Edits to a helical minibinder against a WXG100 family protein

A tryptophan in a loop between helices is the landmark of this site, and from it a strip of mostly nonpolar side chains runs along the helices. The target is a WXG100 family type VII secretion target from Streptomycetaceae, possibly one domain of the full protein.

Target sequence: MVAGKAFDVDPDVLRTQGNAFVHIGSDFSKASKKLQDDLEGLGSPWENCDFGDIFETIYTPIRDGMFESMDSLGERLEGIGDKLQSMSDSYTESDEQGIHTISAVGRPAV

Starting binder sequence: MSKEELIEVLEEIKEEFKKEFPDKSYFDKKNYEKNKKIVEALEEVIEILKKLKENTDDPEEAEAIEDLIERVEILLIFFEFLVELVQ

Backbone model:
Amino acid sequence: MVAGKAFDVDPDVLRTQGNAFVHIGSDFSKASKKLQDDLEGLGSPWENCDFGDIFETIYTPIRDGMFESMDSLGERLEGIGDKLQSMSDSYTESDEQGIHTISAVGRPAV
Amino acid sequence: MSKEELIEVLEEIKEEFKKEFPDKSYFDKKNYEKNKKIVEALEEVIEILKKLKENTDDPEEAEAIEDLIERVEILLIFFEFLVELVQ
Repeated sequence: MVAGKAFDVDPDVLRTQGNAFVHIGSDFSKASKKLQDDLEGLGSPWENCDFGDIFETIYTPIRDGMFESMDSLGERLEGIGDKLQSMSDSYTESDEQGIHTISAVGRPAV
Repeated sequence: MSKEELIEVLEEIKEEFKKEFPDKSYFDKKNYEKNKKIVEALEEVIEILKKLKENTDDPEEAEAIEDLIERVEILLIFFEFLVELVQ
């Protein structure tokens, strides 16, 4: 909301955002793996169908593209979540020592 | 392939399917239940992706999330079609 106020960021807000993002990213990874396992376990139920070749032709590129996008997003989310968690942990240590300057900690703003 | 293009192709297949197999015995109940489980899993992934999009400030990440939502929705259309073939 307030992008123009320097040093207005609350360490508790950063921790809350980091925890929420990590939690949602974890939910995505679990749901993605479950879906991928379900689709791999499905096999090709249309294999013996007269329309089986056209179903496979439609399905396989869509599935494979989705799998690649899911894997790519999952890796990016894990990296972002780890960075946010590390920043939160650093603020917790600094706060206990009475250090509260956060100008060096970057949220991706660009 | 767009959602609209997929829907058109699937409707054409549905009409040919009705001509070839009017009794709907082509897909059995086991495949129906498996396809319904896939629909539920696809829907769950979409809901989670929408939450991720709401929680990202980076427009490049939001675009990547939206692109994946579109891919999952296209596959959802395909499996919803398979579920309807049994009905």

The binder has 87 residues and three helices. Every structure and outcome here reflects how a predictive model sees the interface, and none comes from an experiment. In each round a script edits the parent sequence, meaning the best binder so far, and the variant is compared with that parent.

Round 1. The edit p.Phe79Leu, in the binder's third helix, is predicted to be harmful. The phenylalanine rests against target Leu39, Leu42 and Tyr59, whereas leucine only grazes them. A few contacts shift elsewhere, but the likeliest explanation is that the smaller side chain underfills this nonpolar patch. Phe79 stays.

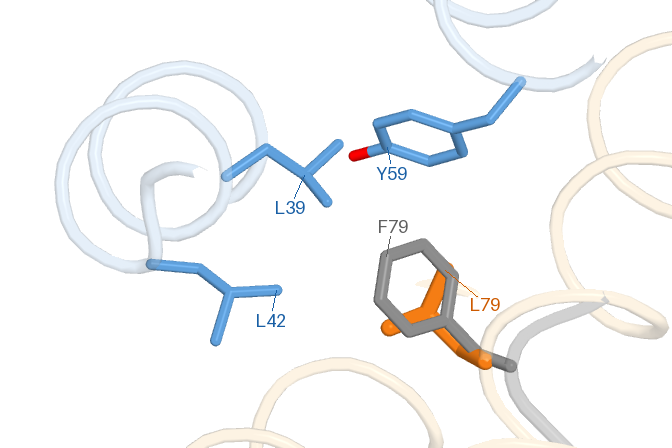
Close-up of p.Phe79Leu beside target Leu39, Leu42 and Tyr59, with the old side chain gray, the new one orange and the target's residues blue. Throughout, dashed lines are the polar contacts of just the one model drawn; a bond that most other predictions lack is treated as absent in the text.

Round 2. With p.Leu75Tyr, also in the third helix, computed binding goes down sharply. The leucine sits among target Tyr59, Ile62 and Met66, and with tyrosine the model cannot place the binder reliably. There are no new contacts to interpret, though a rigid ring with a hydroxyl may be too bulky or polar for this spot. The edit is dropped.

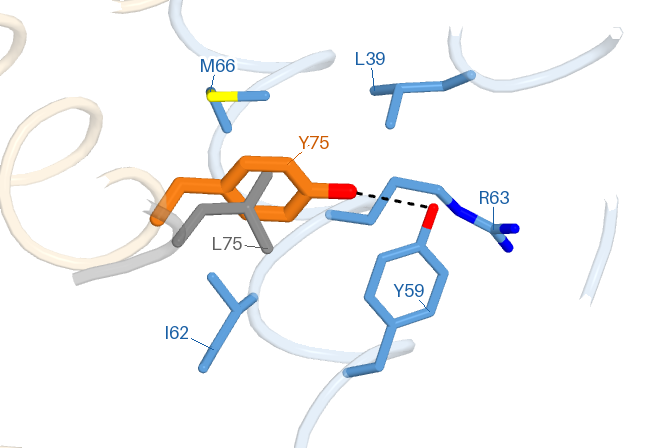
Close-up of p.Leu75Tyr with target Tyr59, Ile62 and Met66.

Round 3. Together, p.Ala64Tyr, p.Phe79Leu and p.Phe81His underperform in silico. Binder Ala64 hardly reaches target Arg76, while tyrosine lies against Leu73 and Arg76 and hydrogen-bonds to Ser72 and the backbone of Ser69. Against those gains, binder Leu79 only brushes target Leu39, and His81 gives up the phenylalanine's contact with target Phe55. Since p.Phe79Leu is unfavorable alone, it could explain the decline, and the tyrosine's own value remains unknown. None of these edits is kept.

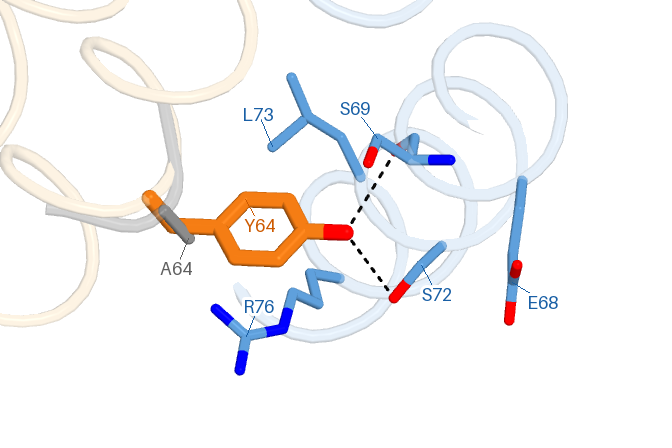
Close-up of p.Ala64Tyr with target Ser69, Ser72, Leu73 and Arg76.

Round 4. The edit p.Leu42Val, in the binder's second helix, is predicted to be harmless. Both side chains touch target Leu35, so a shorter nonpolar group seems sufficient. With no clear gain, the parent sequence stands.

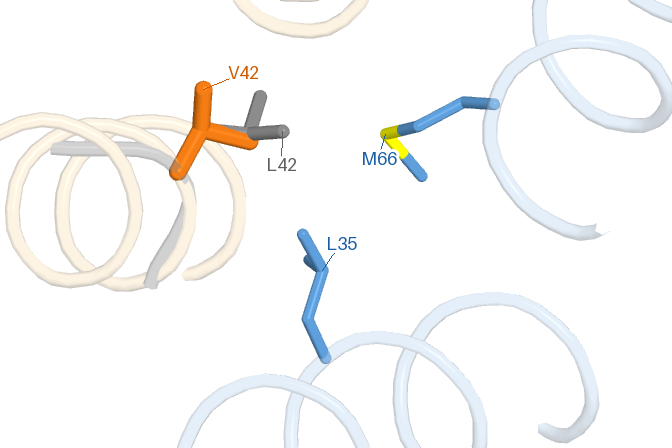
Close-up of p.Leu42Val with target Leu35 and Met66.

Round 5. Computed binding holds steady with p.Asn55Ser, at the end of the second helix. Asparagine leans on target Ile24, whereas serine only skims Ile24 and Phe21, and the salt bridge from binder Glu61 to target Arg76 also disappears. Neither lost contact appears essential. The edit is not adopted.

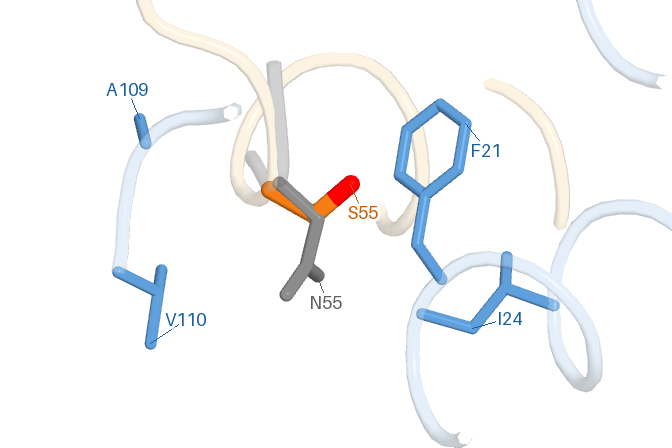
Close-up of p.Asn55Ser with target Phe21 and Ile24.

Round 6. The second-helix edit p.Ile48Gly underperforms badly in silico. Isoleucine covers target Asp27 and Phe28, and glycine makes no lasting contact. Binder Val45 picks up target Phe28, but binder Leu68 loses it. Removing the side chain probably leaves a gap, and glycine may also loosen the helix. Ile48 remains.

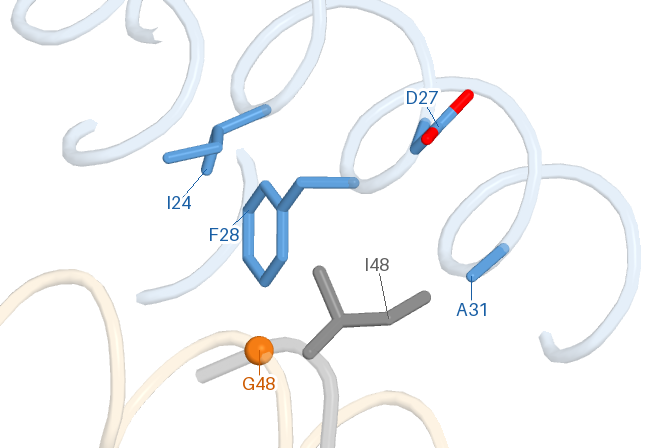
Close-up of p.Ile48Gly with target Asp27 and Phe28.

Round 7. The edit p.Leu75Lys is predicted to be very harmful. The leucine's fit against target Tyr59, Ile62 and Met66 gives way to a complex with no dependable arrangement. Burying a charge there would be costly, and together with the tyrosine result this suggests a snug pocket suited to a medium-sized nonpolar side chain. Leu75 is retained.

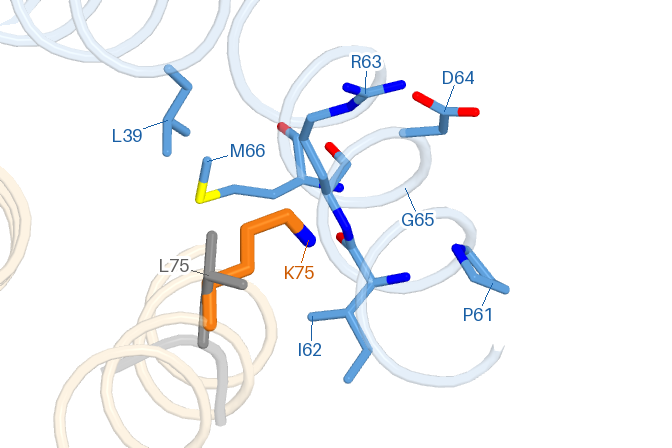
Close-up of p.Leu75Lys, laid onto the parent's pose, with target Ile62, Arg63 and Met66.

Round 8. With p.Glu61Thr, near the start of the third helix, computed binding goes up. Glutamate forms a salt bridge with target Arg76 and touches Ile80. Threonine retains the Ile80 contact, hydrogen-bonds to Arg76 and also nestles against it. A short polar side chain may fit more closely than a long charged one, especially as binder Asp58 offers the arginine another acidic partner. This variant becomes the parent sequence.

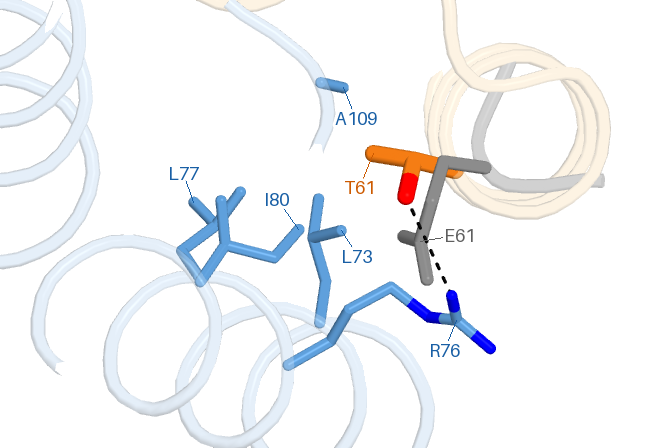
Close-up of p.Glu61Thr with target Arg76 and Ile80.

Round 9. The combination of p.Leu42Met, p.Asp58Tyr and p.Val72Trp underperforms by a wide margin in silico. In the parent, binder Leu42 touches target Leu35, the loop residue Asp58 pairs with target Arg76, and Val72 meets target Met66. The variant has no trustworthy placement. Crowding by tryptophan where a small valine sat is plausible, but the edits cannot be separated, and all are discarded.

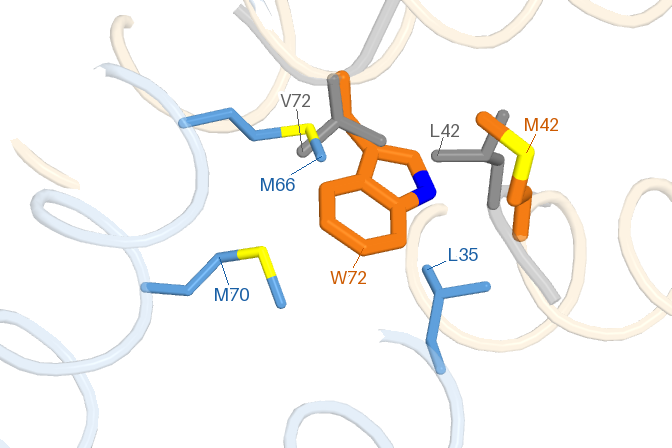
Close-up of p.Val72Trp and p.Leu42Met with target Leu35, Met66 and Met70.

Round 10. As a set, p.Lys34Tyr, p.Asn55Gln and p.Asp57Ser are predicted to be harmless. Binder Tyr34 preserves the lysine's contact with target Leu42 and adds a hydrogen bond to the backbone of target Asp38. Gln55 still meets target Ile24, while Ser57 loses the aspartate's faint contact with the target's C-terminal tail. The extra hydrogen bond comes with no net benefit, and the parent sequence is unchanged.

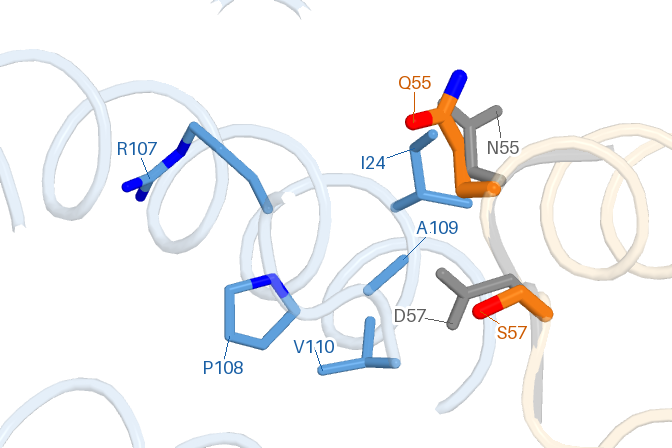
Close-up of p.Asn55Gln and p.Asp57Ser with target Ile24, Arg107, Ala109 and Val110.

Round 11. The edits p.Tyr26Val, p.Asp58Phe and p.Phe81Trp leave computed binding about level. In the binder's first loop, Val26 keeps the tyrosine's contact with target Cys49 and adds Phe55. Binder Trp81 stays on target Phe55, although binder Phe78 loses it. Binder Phe58 gives up the salt bridge to target Arg76 and lies along Ala109 and Val110. That bridge seems dispensable in this combination, so its loss is an unlikely sole explanation for round 9. Nothing is carried forward.

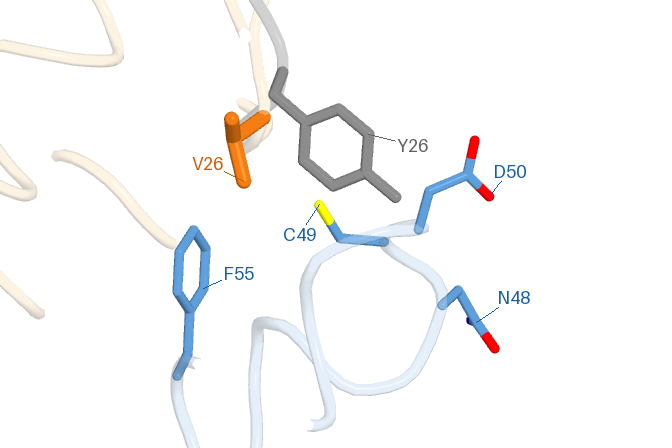
Close-up of p.Tyr26Val with target Cys49 and Phe55.

Round 12. Computed binding goes down steeply with p.Lys34Arg, p.Leu52Arg and p.Arg71Lys. In the parent, binder Lys34 touches target Leu42, Arg71 touches target Met66, and Leu52 tucks among target Phe21, Ile24 and Leu77. The model finds no convincing position for the variant. The swaps at 34 and 71 conserve charge, so the new charge in the nonpolar pocket at 52 is the leading suspect, though it is not tested alone. The set is rejected.

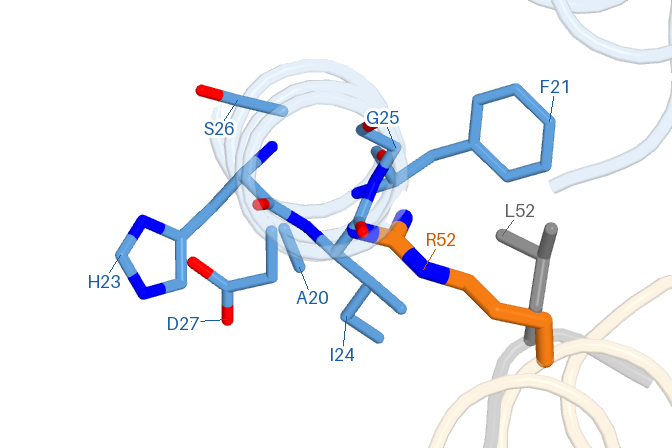
Close-up of p.Leu52Arg, laid onto the parent's pose, with target Phe21, Ile24 and Asp27.

Round 13. Made together, p.Phe17Tyr, p.Asn35Ile and p.Ala41Gln outperform the parent sequence in silico. In the first helix, Tyr17 keeps the phenylalanine's contact with target Phe51. In the second, binder Ile35 settles against target Leu42, which asparagine scarcely reaches. Gln41 turns alanine's glancing contact with target Leu35 into a full one, and both touches and hydrogen-bonds to target Asp38. Fuller coverage of this edge may explain the gain, but no single edit can be credited. All three enter the parent sequence.

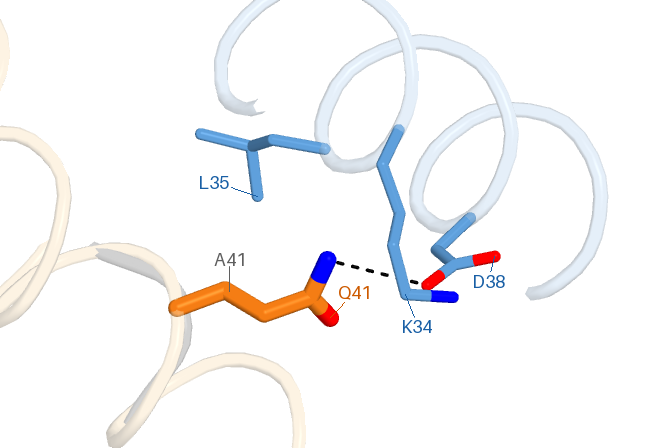
Close-up of p.Ala41Gln with target Lys34, Leu35 and Asp38.

Round 14. The first-helix edit p.Ile13Leu performs on a par with the parent in silico. Isoleucine meets target Phe51, Ile54 and Phe55, and leucine keeps Ile54 and Phe55. Other binder residues also cover Phe51, which may make that loss affordable. Ile13 stays.

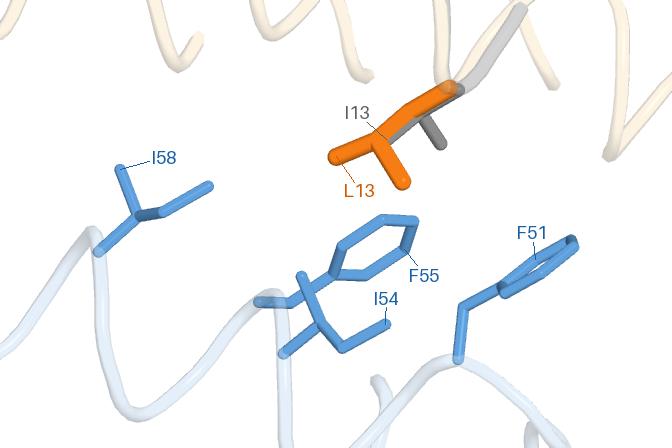
Close-up of p.Ile13Leu with target Phe51, Ile54 and Phe55.

Round 15. Combining p.Ile48Leu, p.Leu68Tyr and p.Phe78Trp is predicted to be harmful. Binder Leu48 still covers target Asp27 and Phe28, and Trp78 keeps target Trp46, Phe55, Ile58 and Tyr59. Tyr68 adds target Met66 to the leucine's partners, Phe28, Ser69, Met70 and Leu73. Elsewhere, contacts are both gained and lost. The contacts do not explain the decline, though larger rings might strain a close fit. These edits are left behind.

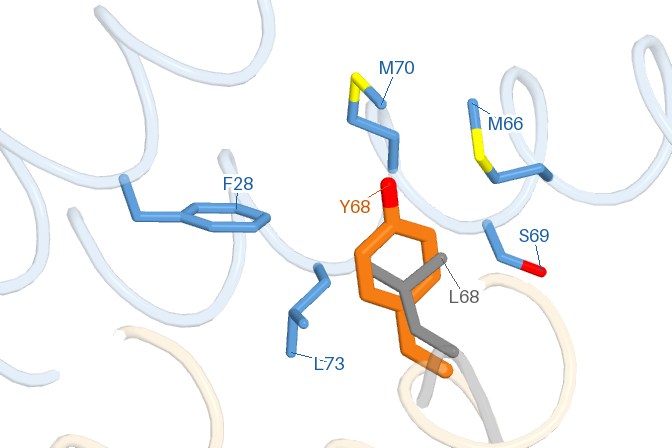
Close-up of p.Leu68Tyr with target Phe28, Met66, Ser69, Met70 and Leu73.

Round 16. With p.Ile48Thr, computed binding is essentially unchanged. Threonine, branched like isoleucine, maintains the contacts with target Asp27 and Phe28, and binder Lys37 gains a salt bridge to target Asp38. Set beside the glycine result, this suggests that position 48 needs some bulk but tolerates a hydroxyl. The parent keeps isoleucine.

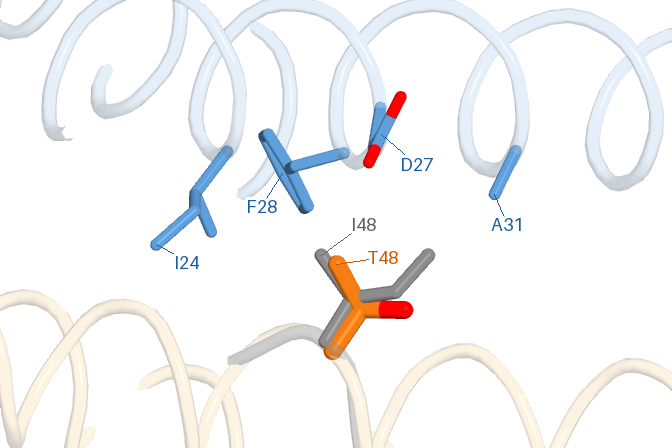
Close-up of p.Ile48Thr with target Asp27 and Phe28.

Round 17. The third-helix edit p.Arg71Ser is predicted to be harmless. Serine touches target Met66 just as arginine does, so neither length nor positive charge seems necessary here. The edit is not taken up.

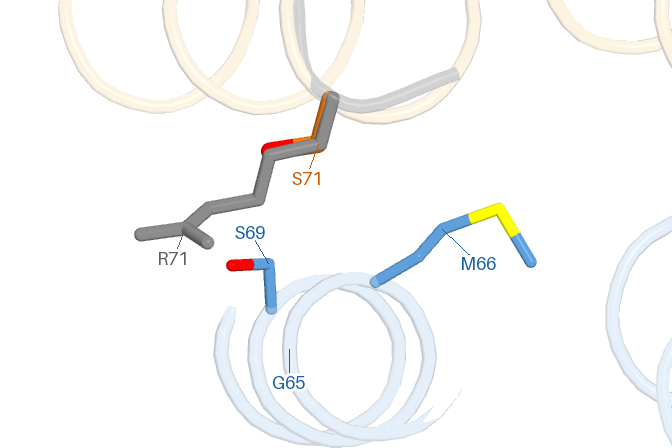
Close-up of p.Arg71Ser with target Gly65, Met66 and Ser69.

Round 18. The edits p.Leu52Asp, p.Arg71His and p.Phe79Tyr together underperform severely in silico. Binder Asp52 remains near target Ile24 and Leu77 but loses Phe21, and other second-helix contacts with target Ile24, Asp27 and Ala31 fall away. His71 still meets target Met66. Tyr79 keeps target Leu39, Leu42 and Tyr59 and adds a hydrogen bond to Tyr59. As in round 12, a charge at 52 is the likeliest cause, although the other edits may contribute. The parent sequence stands.

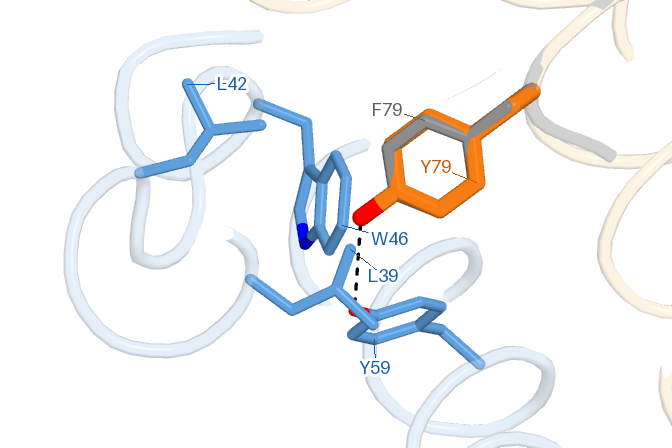
Close-up of p.Phe79Tyr with target Leu39, Leu42, Trp46 and Tyr59.

The best design overall is the one from round 13, carrying p.Phe17Tyr, p.Asn35Ile, p.Ala41Gln and p.Glu61Thr. It far outperforms the starting binder in silico, and its interface is predicted with confidence.

Final binder sequence: MSKEELIEVLEEIKEEYKKEFPDKSYFDKKNYEKIKKIVEQLEEVIEILKKLKENTDDPETAEAIEDLIERVEILLIFFEFLVELVQ

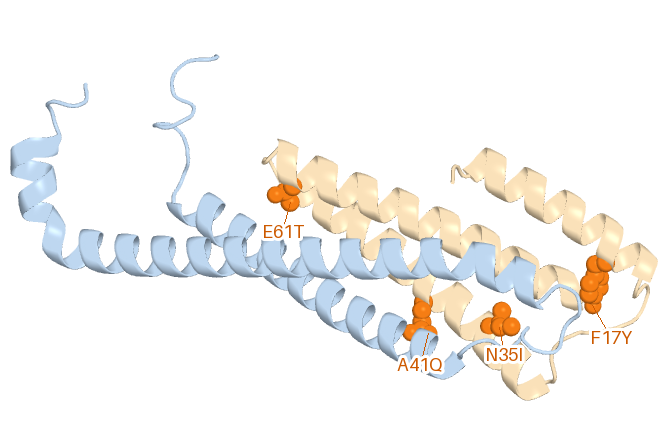
The whole final complex, with the target pale blue, the binder pale orange and the side chains that differ from the start shown as orange spheres.

The predictions favor a closely fitted nonpolar core. The clearest evidence supports binder Leu75 against target Tyr59, Ile62 and Met66, a full-sized ring at binder 79 against target Leu39, Leu42 and Tyr59, and a side chain such as isoleucine or threonine at binder 48 over target Phe28. Combined edits also point, less firmly, to keeping binder Leu52, Leu68, Val72 and Phe78, the last lying against target Trp46.

Around that core, the predictions favor threonine at binder 61 beside target Arg76 and, as a group, binder Tyr17, Ile35 and Gln41 against target Phe51, Leu42 and Asp38. Binder positions 13, 42, 55 and 71 tolerate the single substitutions tried. The changes to avoid are tyrosine or lysine at 75, leucine at 79, glycine at 48 and, probably, a charge at 52 or added bulk in the core. Extra hydrogen bonds do not reliably raise computed binding, and the favored ones sit at the rim, with the nonpolar fit left intact.